# Reading a Nanobody Interface on a Small Helical Protein

A single glutamate gives this site its character. It sits on a helix of the target with a lysine close by, so a binder meets a negative and a positive charge almost side by side, with greasy residues just beyond. The target is a DUF6973 domain-containing protein from Hafnia, and the binder is a nanobody. The structures and the binding outcomes below are all computed; none has been measured.

Target sequence: MGLLQQFDMLSESEKLFVASNPYSAPVIRFSADEATQKTIQIFGHNGHNDMSDAFRHCYFAALLSRDLGYYDALDYLNAHERFPNNPREEKRMDMANNYVGADIGQTQRPNHELAELCLKAAQGGRLVHF

Starting nanobody, the first parent sequence: EVQLVESGGGLVQPGGSLRLSCAASGSISNILAMAWYRQAPGKGRELVAGITDRGSTKYADSVKGRFTISRDNAKNTLYLQMNSLRPEDTAVYYCAFLIFDEERDEIIHYWGQGTLVTVSS

Here is the predicted structure of the unmutated complex.
Amino acid sequence: MGLLQQFDMLSESEKLFVASNPYSAPVIRFSADEATQKTIQIFGHNGHNDMSDAFRHCYFAALLSRDLGYYDALDYLNAHERFPNNPREEKRMDMANNYVGADIGQTQRPNHELAELCLKAAQGGRLVHF
Amino acid sequence: EVQLVESGGGLVQPGGSLRLSCAASGSISNILAMAWYRQAPGKGRELVAGITDRGSTKYADSVKGRFTISRDNAKNTLYLQMNSLRPEDTAVYYCAFLIFDEERDEIIHYWGQGTLVTVSS
Repeated sequence: MGLLQQFDMLSESEKLFVASNPYSAPVIRFSADEATQKTIQIFGHNGHNDMSDAFRHCYFAALLSRDLGYYDALDYLNAHERFPNNPREEKRMDMANNYVGADIGQTQRPNHELAELCLKAAQGGRLVHF
Repeated sequence: EVQLVESGGGLVQPGGSLRLSCAASGSISNILAMAWYRQAPGKGRELVAGITDRGSTKYADSVKGRFTISRDNAKNTLYLQMNSLRPEDTAVYYCAFLIFDEERDEIIHYWGQGTLVTVSS
């Protein structure tokens, strides 16, 4: 389930981010869809709190960091993780993976190279999952 | 097509107050958030304050404690109360409405034409 397929479920913080950054919505939508599709392609599923989830967060963050800039990407990712009833440990895990992805995105590589770097990060134990 | 019309700008002395209003023409549904931006001469456009459909707010650090954003949901009207104005607040102020267009499955920004605020002795 991609982020942009549920615009009516945006958190208050996400609404304020998009209002503050008028060009970000198309980038966020394309990046979320791309991250989900790549995750399914690599892992055969789009899981919750498992390695596929860790990869998806890393790759989504990498795409955003490349296309919006590192700090704006982190601002959005923080807003995204503030949705109601997000368990504290899951939020910490997701943000840890988001930080790894945001760093990878600064390499300014094409999609497939960013995905490879995020997959290597997952396989090398740099990402957090349950 | 929705048009946003700002009003309430003008010349004011430092320390003074102004209240900006932004009214939408036409029928608007699915408002997610509304915001005020400003653009000073020679600078880029910056966020001043935003407010969501549920009332959550955000302020630029430079205006916290001096400016208050509010809205009238029944009239689709956005307000900005500006107190303790400073010369550096001089700018053209723009309102923006953030709308979810269900038919297109897109977020759309509508922009006003701007209202000038000059803070000068």

Numbering runs sequentially along each chain as shown, not by an antibody scheme. The glutamate is target Glu12 and its neighbor is Lys15. In the starting model, binder Thr52 and Ser56 hydrogen-bond to Glu12, while binder Asp53 forms a salt bridge with Lys15. The binder's third loop covers target residues such as Val18, Ala19 and Pro22. Each round tests mutations against the current parent sequence.

## The first and second loops, over Glu12 and Lys15

Problem: Binder Gly50 opens the second loop and only grazes target Leu16. The mutation is alanine in place of Gly50. What does one added methyl group do?

Solution: It is predicted to strengthen binding, and Ala50 joins the parent sequence. Ala50 lightly touches Ala19 as well as Leu16, and binder Lys58 gains a hydrogen bond to Ser20. Elsewhere, Tyr37 loses its contacts with Ser20 and Ile107 loses Phe7, so the contacts give a mixed account. Alanine is less flexible than glycine, which may help steady the loop.

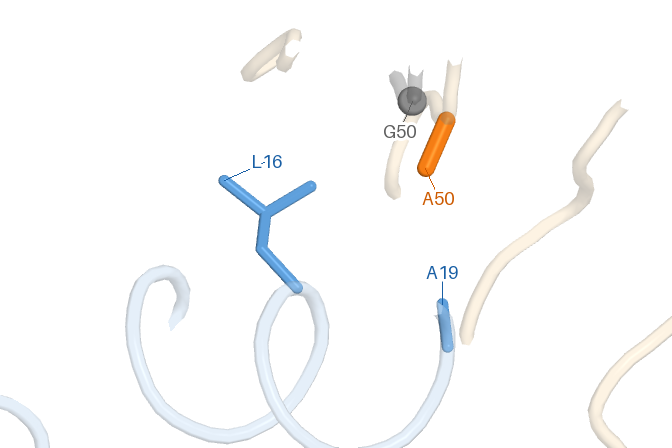
Alanine in place of binder Gly50, with the old residue in gray, the new one in orange, and target Leu16 and Ala19 in blue. In every panel, a dashed line is a polar contact in that particular model; the discussion ignores those that don't recur across predictions.

Problem: Three mutations arrive together: leucine in place of Ala33, histidine in place of Thr52 and glutamine in place of Asp53. Ala33, in the first loop, brushes Lys15 and Ala19. Thr52 hydrogen-bonds to Glu12 and lies against Lys15 and Leu16, and Asp53 pairs with Lys15. Can the site absorb all three?

Solution: Predicted binding is much weaker, and the parent sequence stands. The model no longer places the binder with confidence, so there are no new contacts to read. One likely factor is that neutral glutamine cannot keep the salt bridge with Lys15, though the three changes cannot be separated.

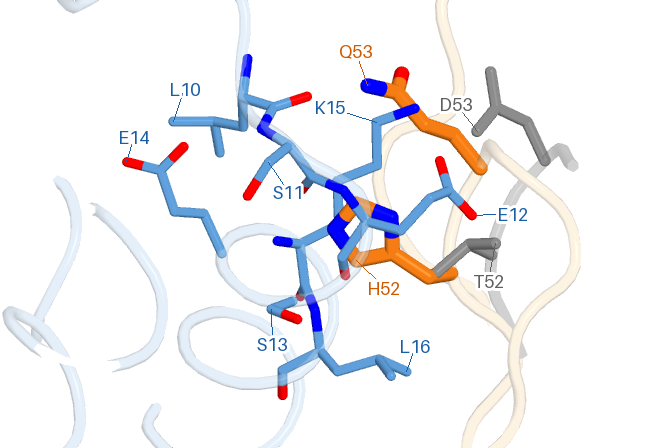
Histidine in place of Thr52 and glutamine in place of Asp53, laid onto the earlier design's pose, near target Glu12, Lys15 and Leu16.

Problem: Now serine in place of Ala33 is paired with isoleucine in place of Thr57. Ala33 lightly touches Lys15 and Ala19; Thr57, in the second loop, lightly touches Leu16. Do such modest swaps matter?

Solution: The pair is computed to be unfavorable, and neither is kept. Yet Ser33 and Ile57 make the same light contacts as the residues they replace. The contacts do not explain the loss, nor do they show which mutation causes it.

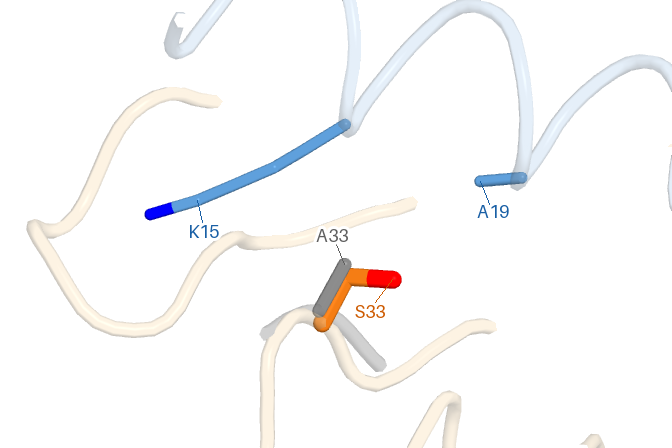
Serine in place of binder Ala33, beside target Lys15 and Ala19.

## The third loop, near Arg29

Problem: Binder Glu106 lies in the third loop and has no steady contact with the target. The mutation is leucine in place of Glu106. What happens when this charge gives way to a greasy side chain?

Solution: Predicted binding is essentially unchanged, so the parent sequence keeps Glu106. Leu106 does rest against target Arg29, and binder Phe100 picks up Leu4. Leucine has no charge to pair with arginine, which may be why the extra contact brings so little.

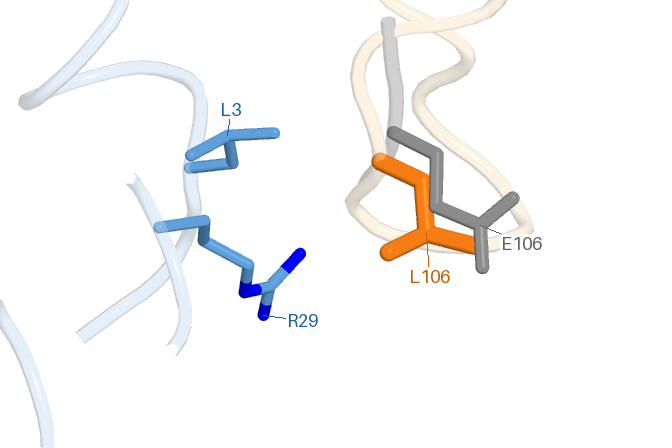
Leucine in place of binder Glu106, with target Leu3 and Arg29 drawn.

Problem: Proline enters at three places: in place of Asp53, Ser56 and Asp105. Asp53 pairs with Lys15, and Ser56 hydrogen-bonds to Glu12. Asp105, in the third loop, forms a salt bridge with Arg29 and also a hydrogen bond to it through its own backbone. How much depends on these polar links?

Solution: The trio is predicted to weaken binding, and the parent sequence is unchanged. Pro53 has no steady contact, Pro56 still lies against Glu12 but without the hydrogen bond, and Pro105 only grazes Arg29. Proline's side chain carries neither charge nor polar group, so the lost polar links probably contribute, in shares that cannot be assigned.

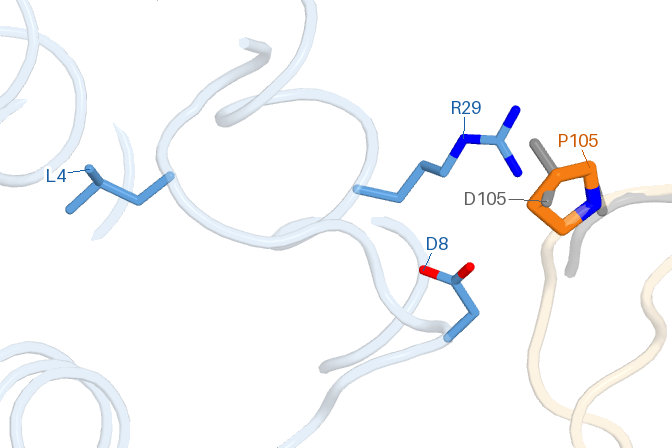
Proline in place of binder Asp105, near target Leu4, Asp8 and Arg29.

## The second loop, from its base to its tip

Problem: This round combines proline in place of Ala50, leucine in place of Ile51 and glycine in place of Ser56. Ala50 grazes Leu16 and Ala19, Ile51 grazes Leu16, and Ser56 hydrogen-bonds to Glu12. Does the loop keep its hold?

Solution: The combination is predicted to diminish binding severely, and none of it is carried forward. No reliable placement of the binder remains. Glycine has no side chain with which to reach Glu12, a plausible part of the loss, but the other two mutations may matter just as much.

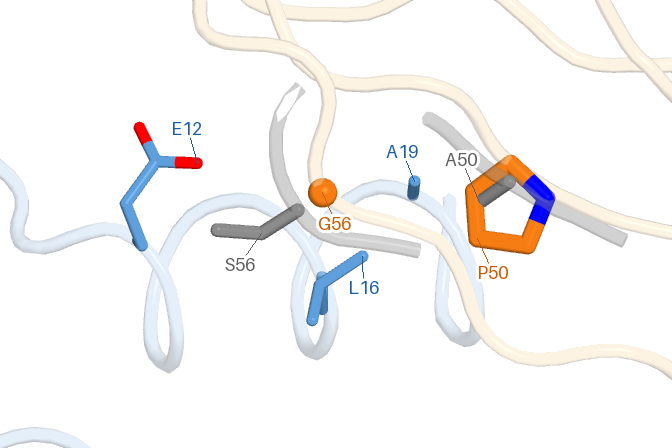
Glycine in place of Ser56 and proline in place of Ala50, with target Glu12, Leu16 and Ala19.

Problem: Valine in place of Thr52 and tyrosine in place of Arg54 come with methionine in place of Ile107. Thr52 hydrogen-bonds to Glu12, Arg54 lies against Glu12 but close to like-charged Lys15, and Ile107, in the third loop, sits on Leu10 and Ala25. Is keeping the bulk enough?

Solution: Predicted binding is far weaker, so the parent sequence stays. Val52 still covers Glu12, Lys15 and Leu16, and Tyr54 still meets Glu12. Met107 trades Leu10 for Val18, while Lys58 loses its contact with Leu16 and its hydrogen bond to Ser20. Valine cannot hydrogen-bond through its side chain, which may account for part of the drop.

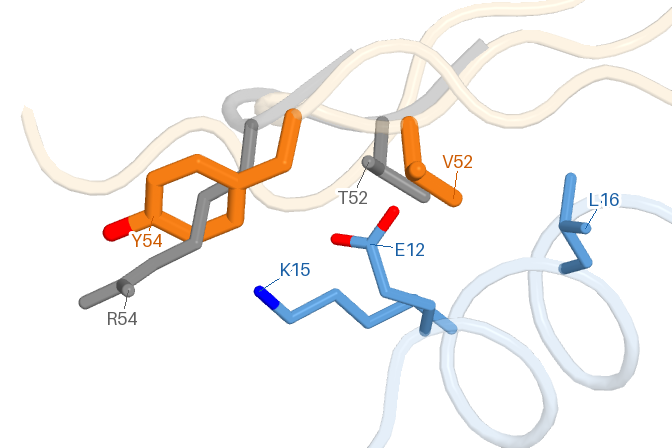
Valine in place of Thr52 and tyrosine in place of Arg54, facing target Glu12, Lys15 and Leu16.

## The greasy side of the third loop

Problem: Two mutations reshape greasy side chains: isoleucine in place of Leu98 and leucine in place of Ile107. Leu98 lies on Val18, and Ile107 on Leu10 and Ala25. Can a change of shape alone, at constant size, make a difference?

Solution: The pair is predicted to boost binding, and both mutations enter the parent sequence. Ile98 now sits on Ala19, and Leu107 reaches Phe7, Val18 and Ala25. Tyr37 hydrogen-bonds to the backbone of Ser20, and Phe100 meets Asp8. A better fit of shape is the likely reason, though the two are not tested apart.

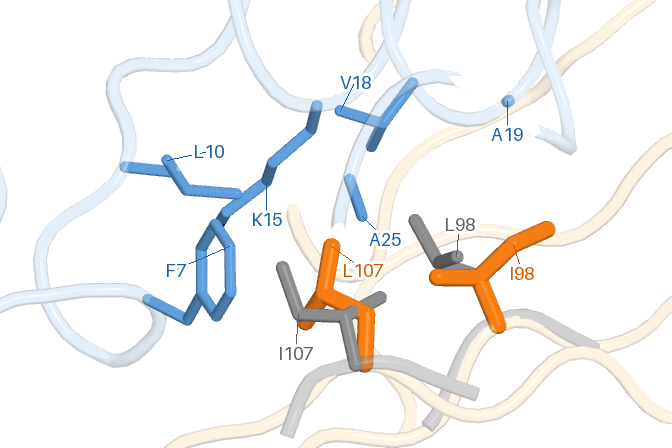
Leucine in place of Ile107 and isoleucine in place of Leu98, among target Phe7, Leu10, Lys15, Val18, Ala19 and Ala25.

Problem: Leucine now replaces both Phe100 and Glu106. Phe100 rests on Phe7 and Asp8, while Glu106 lightly touches Phe7 and Arg29. Is an aromatic ring needed at 100?

Solution: The pair is computed to be neither favorable nor unfavorable, and the parent sequence is retained. Leu100 keeps both of its predecessor's contacts, and Leu106 only brushes Phe7. Leucine is greasy too, which may be enough to cover Phe7.

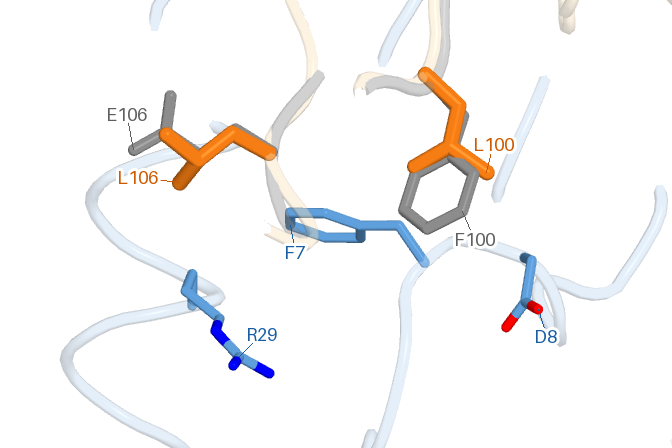
Leucine in place of both Phe100 and Glu106, near target Phe7, Asp8 and Arg29.

## Where the loops meet the helix

Problem: Glutamate in place of Ala33 and isoleucine in place of Ala50 are joined by glycine in place of Phe100. The two alanines make light contacts, Ala33 with Lys15 and Ala19, and Ala50 with Leu16 and Ala19. Phe100 covers Phe7 and Asp8. What becomes of the complex?

Solution: Predicted binding collapses, and the parent sequence remains. The binder can no longer be placed with confidence. Glycine offers no side chain to cover Phe7, one probable cost, but the round does not isolate it.

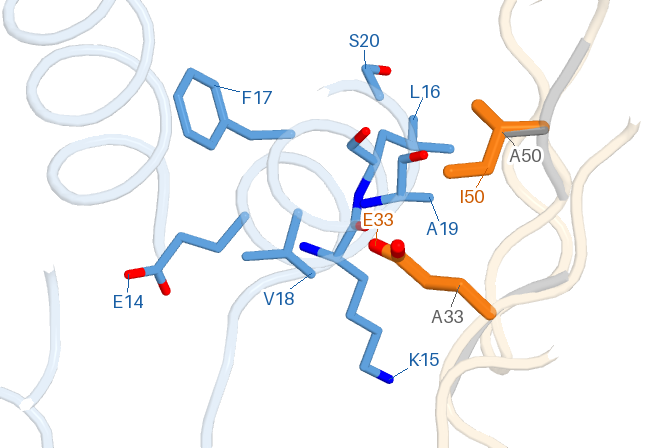
Isoleucine in place of Ala50 and glutamate in place of Ala33, laid onto the earlier design's pose, near target Lys15, Leu16 and Ala19.

Problem: Three larger side chains go into the second loop: leucine in place of Ala50, tyrosine in place of Thr52 and arginine in place of Ser56. Ala50 grazes Leu16 and Ala19, while Thr52 and Ser56 both hydrogen-bond to Glu12. Is there room?

Solution: The set is computed to be highly unfavorable, and it is dropped. Again no dependable pose emerges. Arginine's charge should suit Glu12, so crowding from the added bulk is the likelier problem, although no single mutation can be blamed.

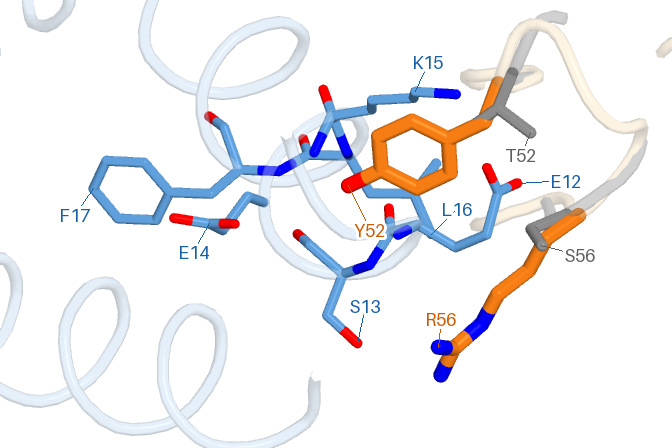
Tyrosine in place of Thr52 and arginine in place of Ser56, laid onto the earlier design's pose, near target Glu12, Lys15 and Leu16.

Problem: Aromatic rings are placed in two loops: tyrosine in place of Leu32, tyrosine in place of Phe100 and phenylalanine in place of Leu107. Leu32, in the first loop, lies on Lys15; Phe100 on Phe7 and Asp8; Leu107 on Phe7, Val18 and Ala25. Do the rings find partners?

Solution: They do, yet the trio is predicted to weaken binding greatly, and the parent sequence holds. Tyr32 touches Leu10 and Lys15, Tyr100 moves to Leu10, and Phe107 sits on Leu10 and Val18. Contacts with Phe7 disappear at both 100 and 107. The combined bulk may be forcing this rearrangement.

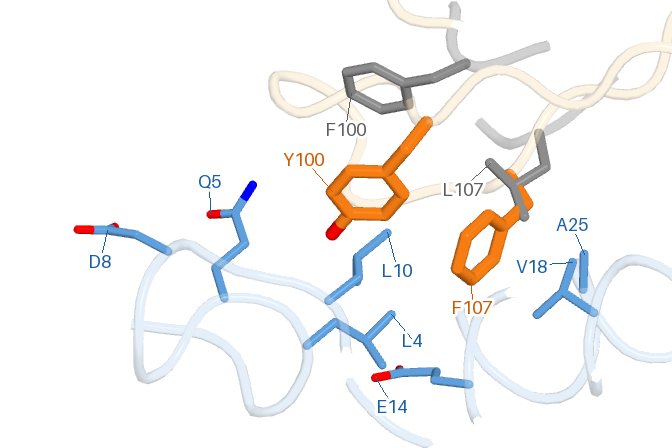
Phenylalanine in place of Leu107 and tyrosine in place of Phe100, with target Asp8, Leu10, Val18 and Ala25 among the residues drawn.

Problem: Aspartate in place of Arg54 is combined with methionine in place of Phe100. Arg54 lies against Glu12, and Phe100 against Phe7 and Asp8. What follows from reversing the charge at 54?

Solution: Predicted binding is weaker, and both mutations are set aside. Asp54 still touches Glu12 but brings a like charge close to it, and Met100 keeps Phe7 while losing Asp8. Repulsion between the two acids is a reasonable suspect, though Met100 may share the cost.

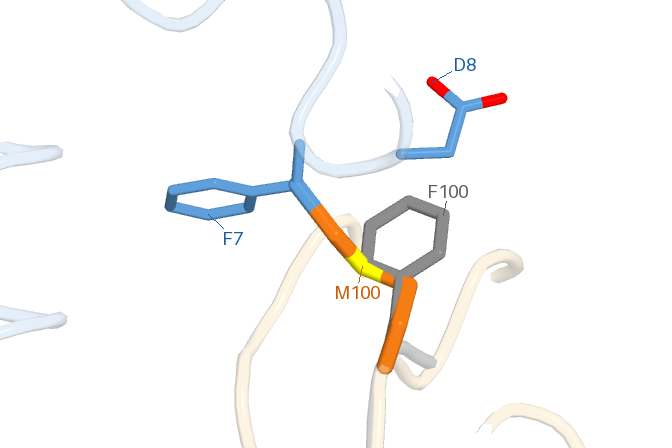
Methionine in place of binder Phe100, beside target Phe7 and Asp8.

Problem: Serine in place of Asn30, tyrosine in place of Phe100 and tryptophan in place of His109 are tried together. Asn30, in the first loop, has no steady contact. Phe100 covers Phe7 and Asp8, and His109, late in the third loop, lies on Pro22. Where might a change register?

Solution: The trio is predicted to strengthen binding, and all three mutations join the parent sequence. Ser30 still makes no steady contact, and Tyr100 keeps Phe7 and Asp8. Trp109 covers Ala19 as well as Pro22, while binder Trp111 gives up Pro22. Tryptophan's broad greasy surface probably helps, but the gain belongs to the set.

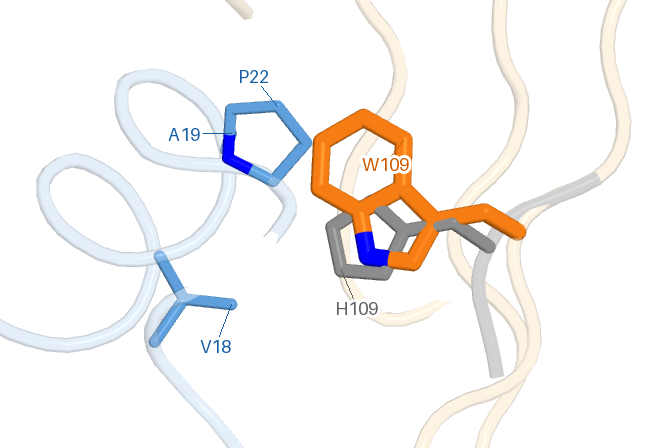
Tryptophan in place of binder His109, with target Val18, Ala19 and Pro22.

Problem: The mutation is serine in place of Arg54, on its own. Arg54 lies against Glu12, with its positive charge near that of Lys15. Does the site need this long side chain?

Solution: Predicted binding stays about the same, so the parent sequence keeps Arg54. Ser54 gives up the packing but hydrogen-bonds to Glu12. One polar contact seems to stand in for the other.

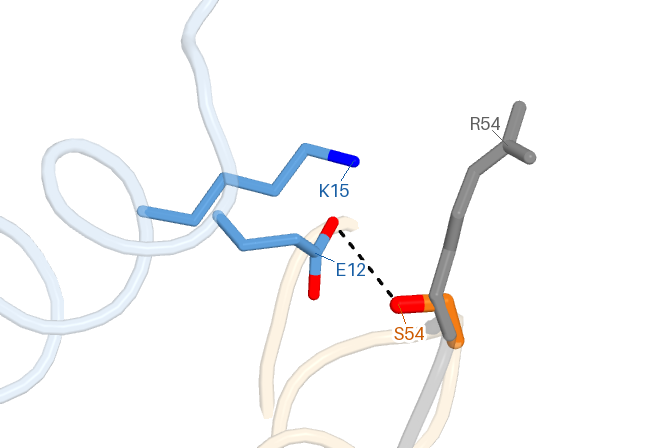
Serine in place of binder Arg54, near target Glu12 and Lys15.

## The whole interface

The last parent sequence is the overall best, with predicted binding far stronger than the start. It carries Ser30, Ala50, Ile98, Tyr100, Leu107 and Trp109.

Final nanobody: EVQLVESGGGLVQPGGSLRLSCAASGSISSILAMAWYRQAPGKGRELVAAITDRGSTKYADSVKGRFTISRDNAKNTLYLQMNSLRPEDTAVYYCAFIIYDEERDELIWYWGQGTLVTVSS

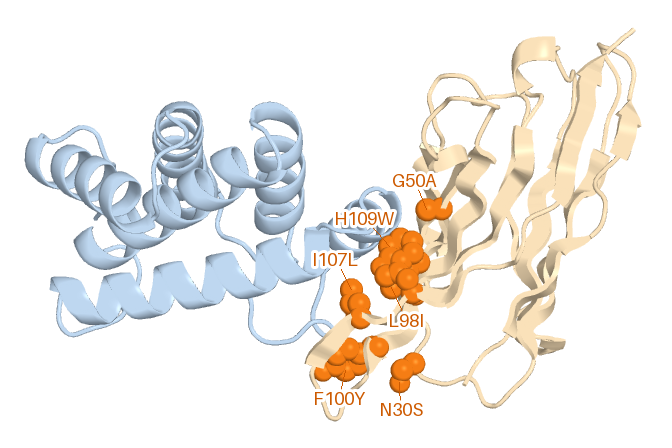
The whole final complex, with the target in pale blue, the binder in pale orange, and the side chains that differ from the start as orange spheres.

What does this target want from a binder? Around Glu12, the predictions favor small, polar side chains that can hydrogen-bond: threonine at 52 and serine at 56. Every replacement tried at either position falls in a losing combination. Aspartate at 53 suits Lys15, and aspartate at 105 suits Arg29; losing these charges coincides with weaker predicted binding, again only in combinations. Position 54 is more forgiving, since serine alone matches arginine, but aspartate there puts a second acid beside Glu12 and is best avoided.

At position 50, alanine is the one clear single gain. Proline, isoleucine and leucine all appear in failing sets, so small looks safest. Alanine at 33 also looks worth keeping, though its contacts do not say why.

In the third loop, the predictions favor greasy side chains of fitting shape: isoleucine at 98, leucine at 107 and tryptophan at 109, over Phe7, Val18, Ala19 and Pro22. Position 100 should cover Phe7, but its best residue depends on its neighbors, since tyrosine appears in both a losing set and a winning one. Position 106 matters little, as leucine there changes nothing much. Above all, avoid giving up the polar links to Glu12 and Lys15, or crowding several bulky residues in at once.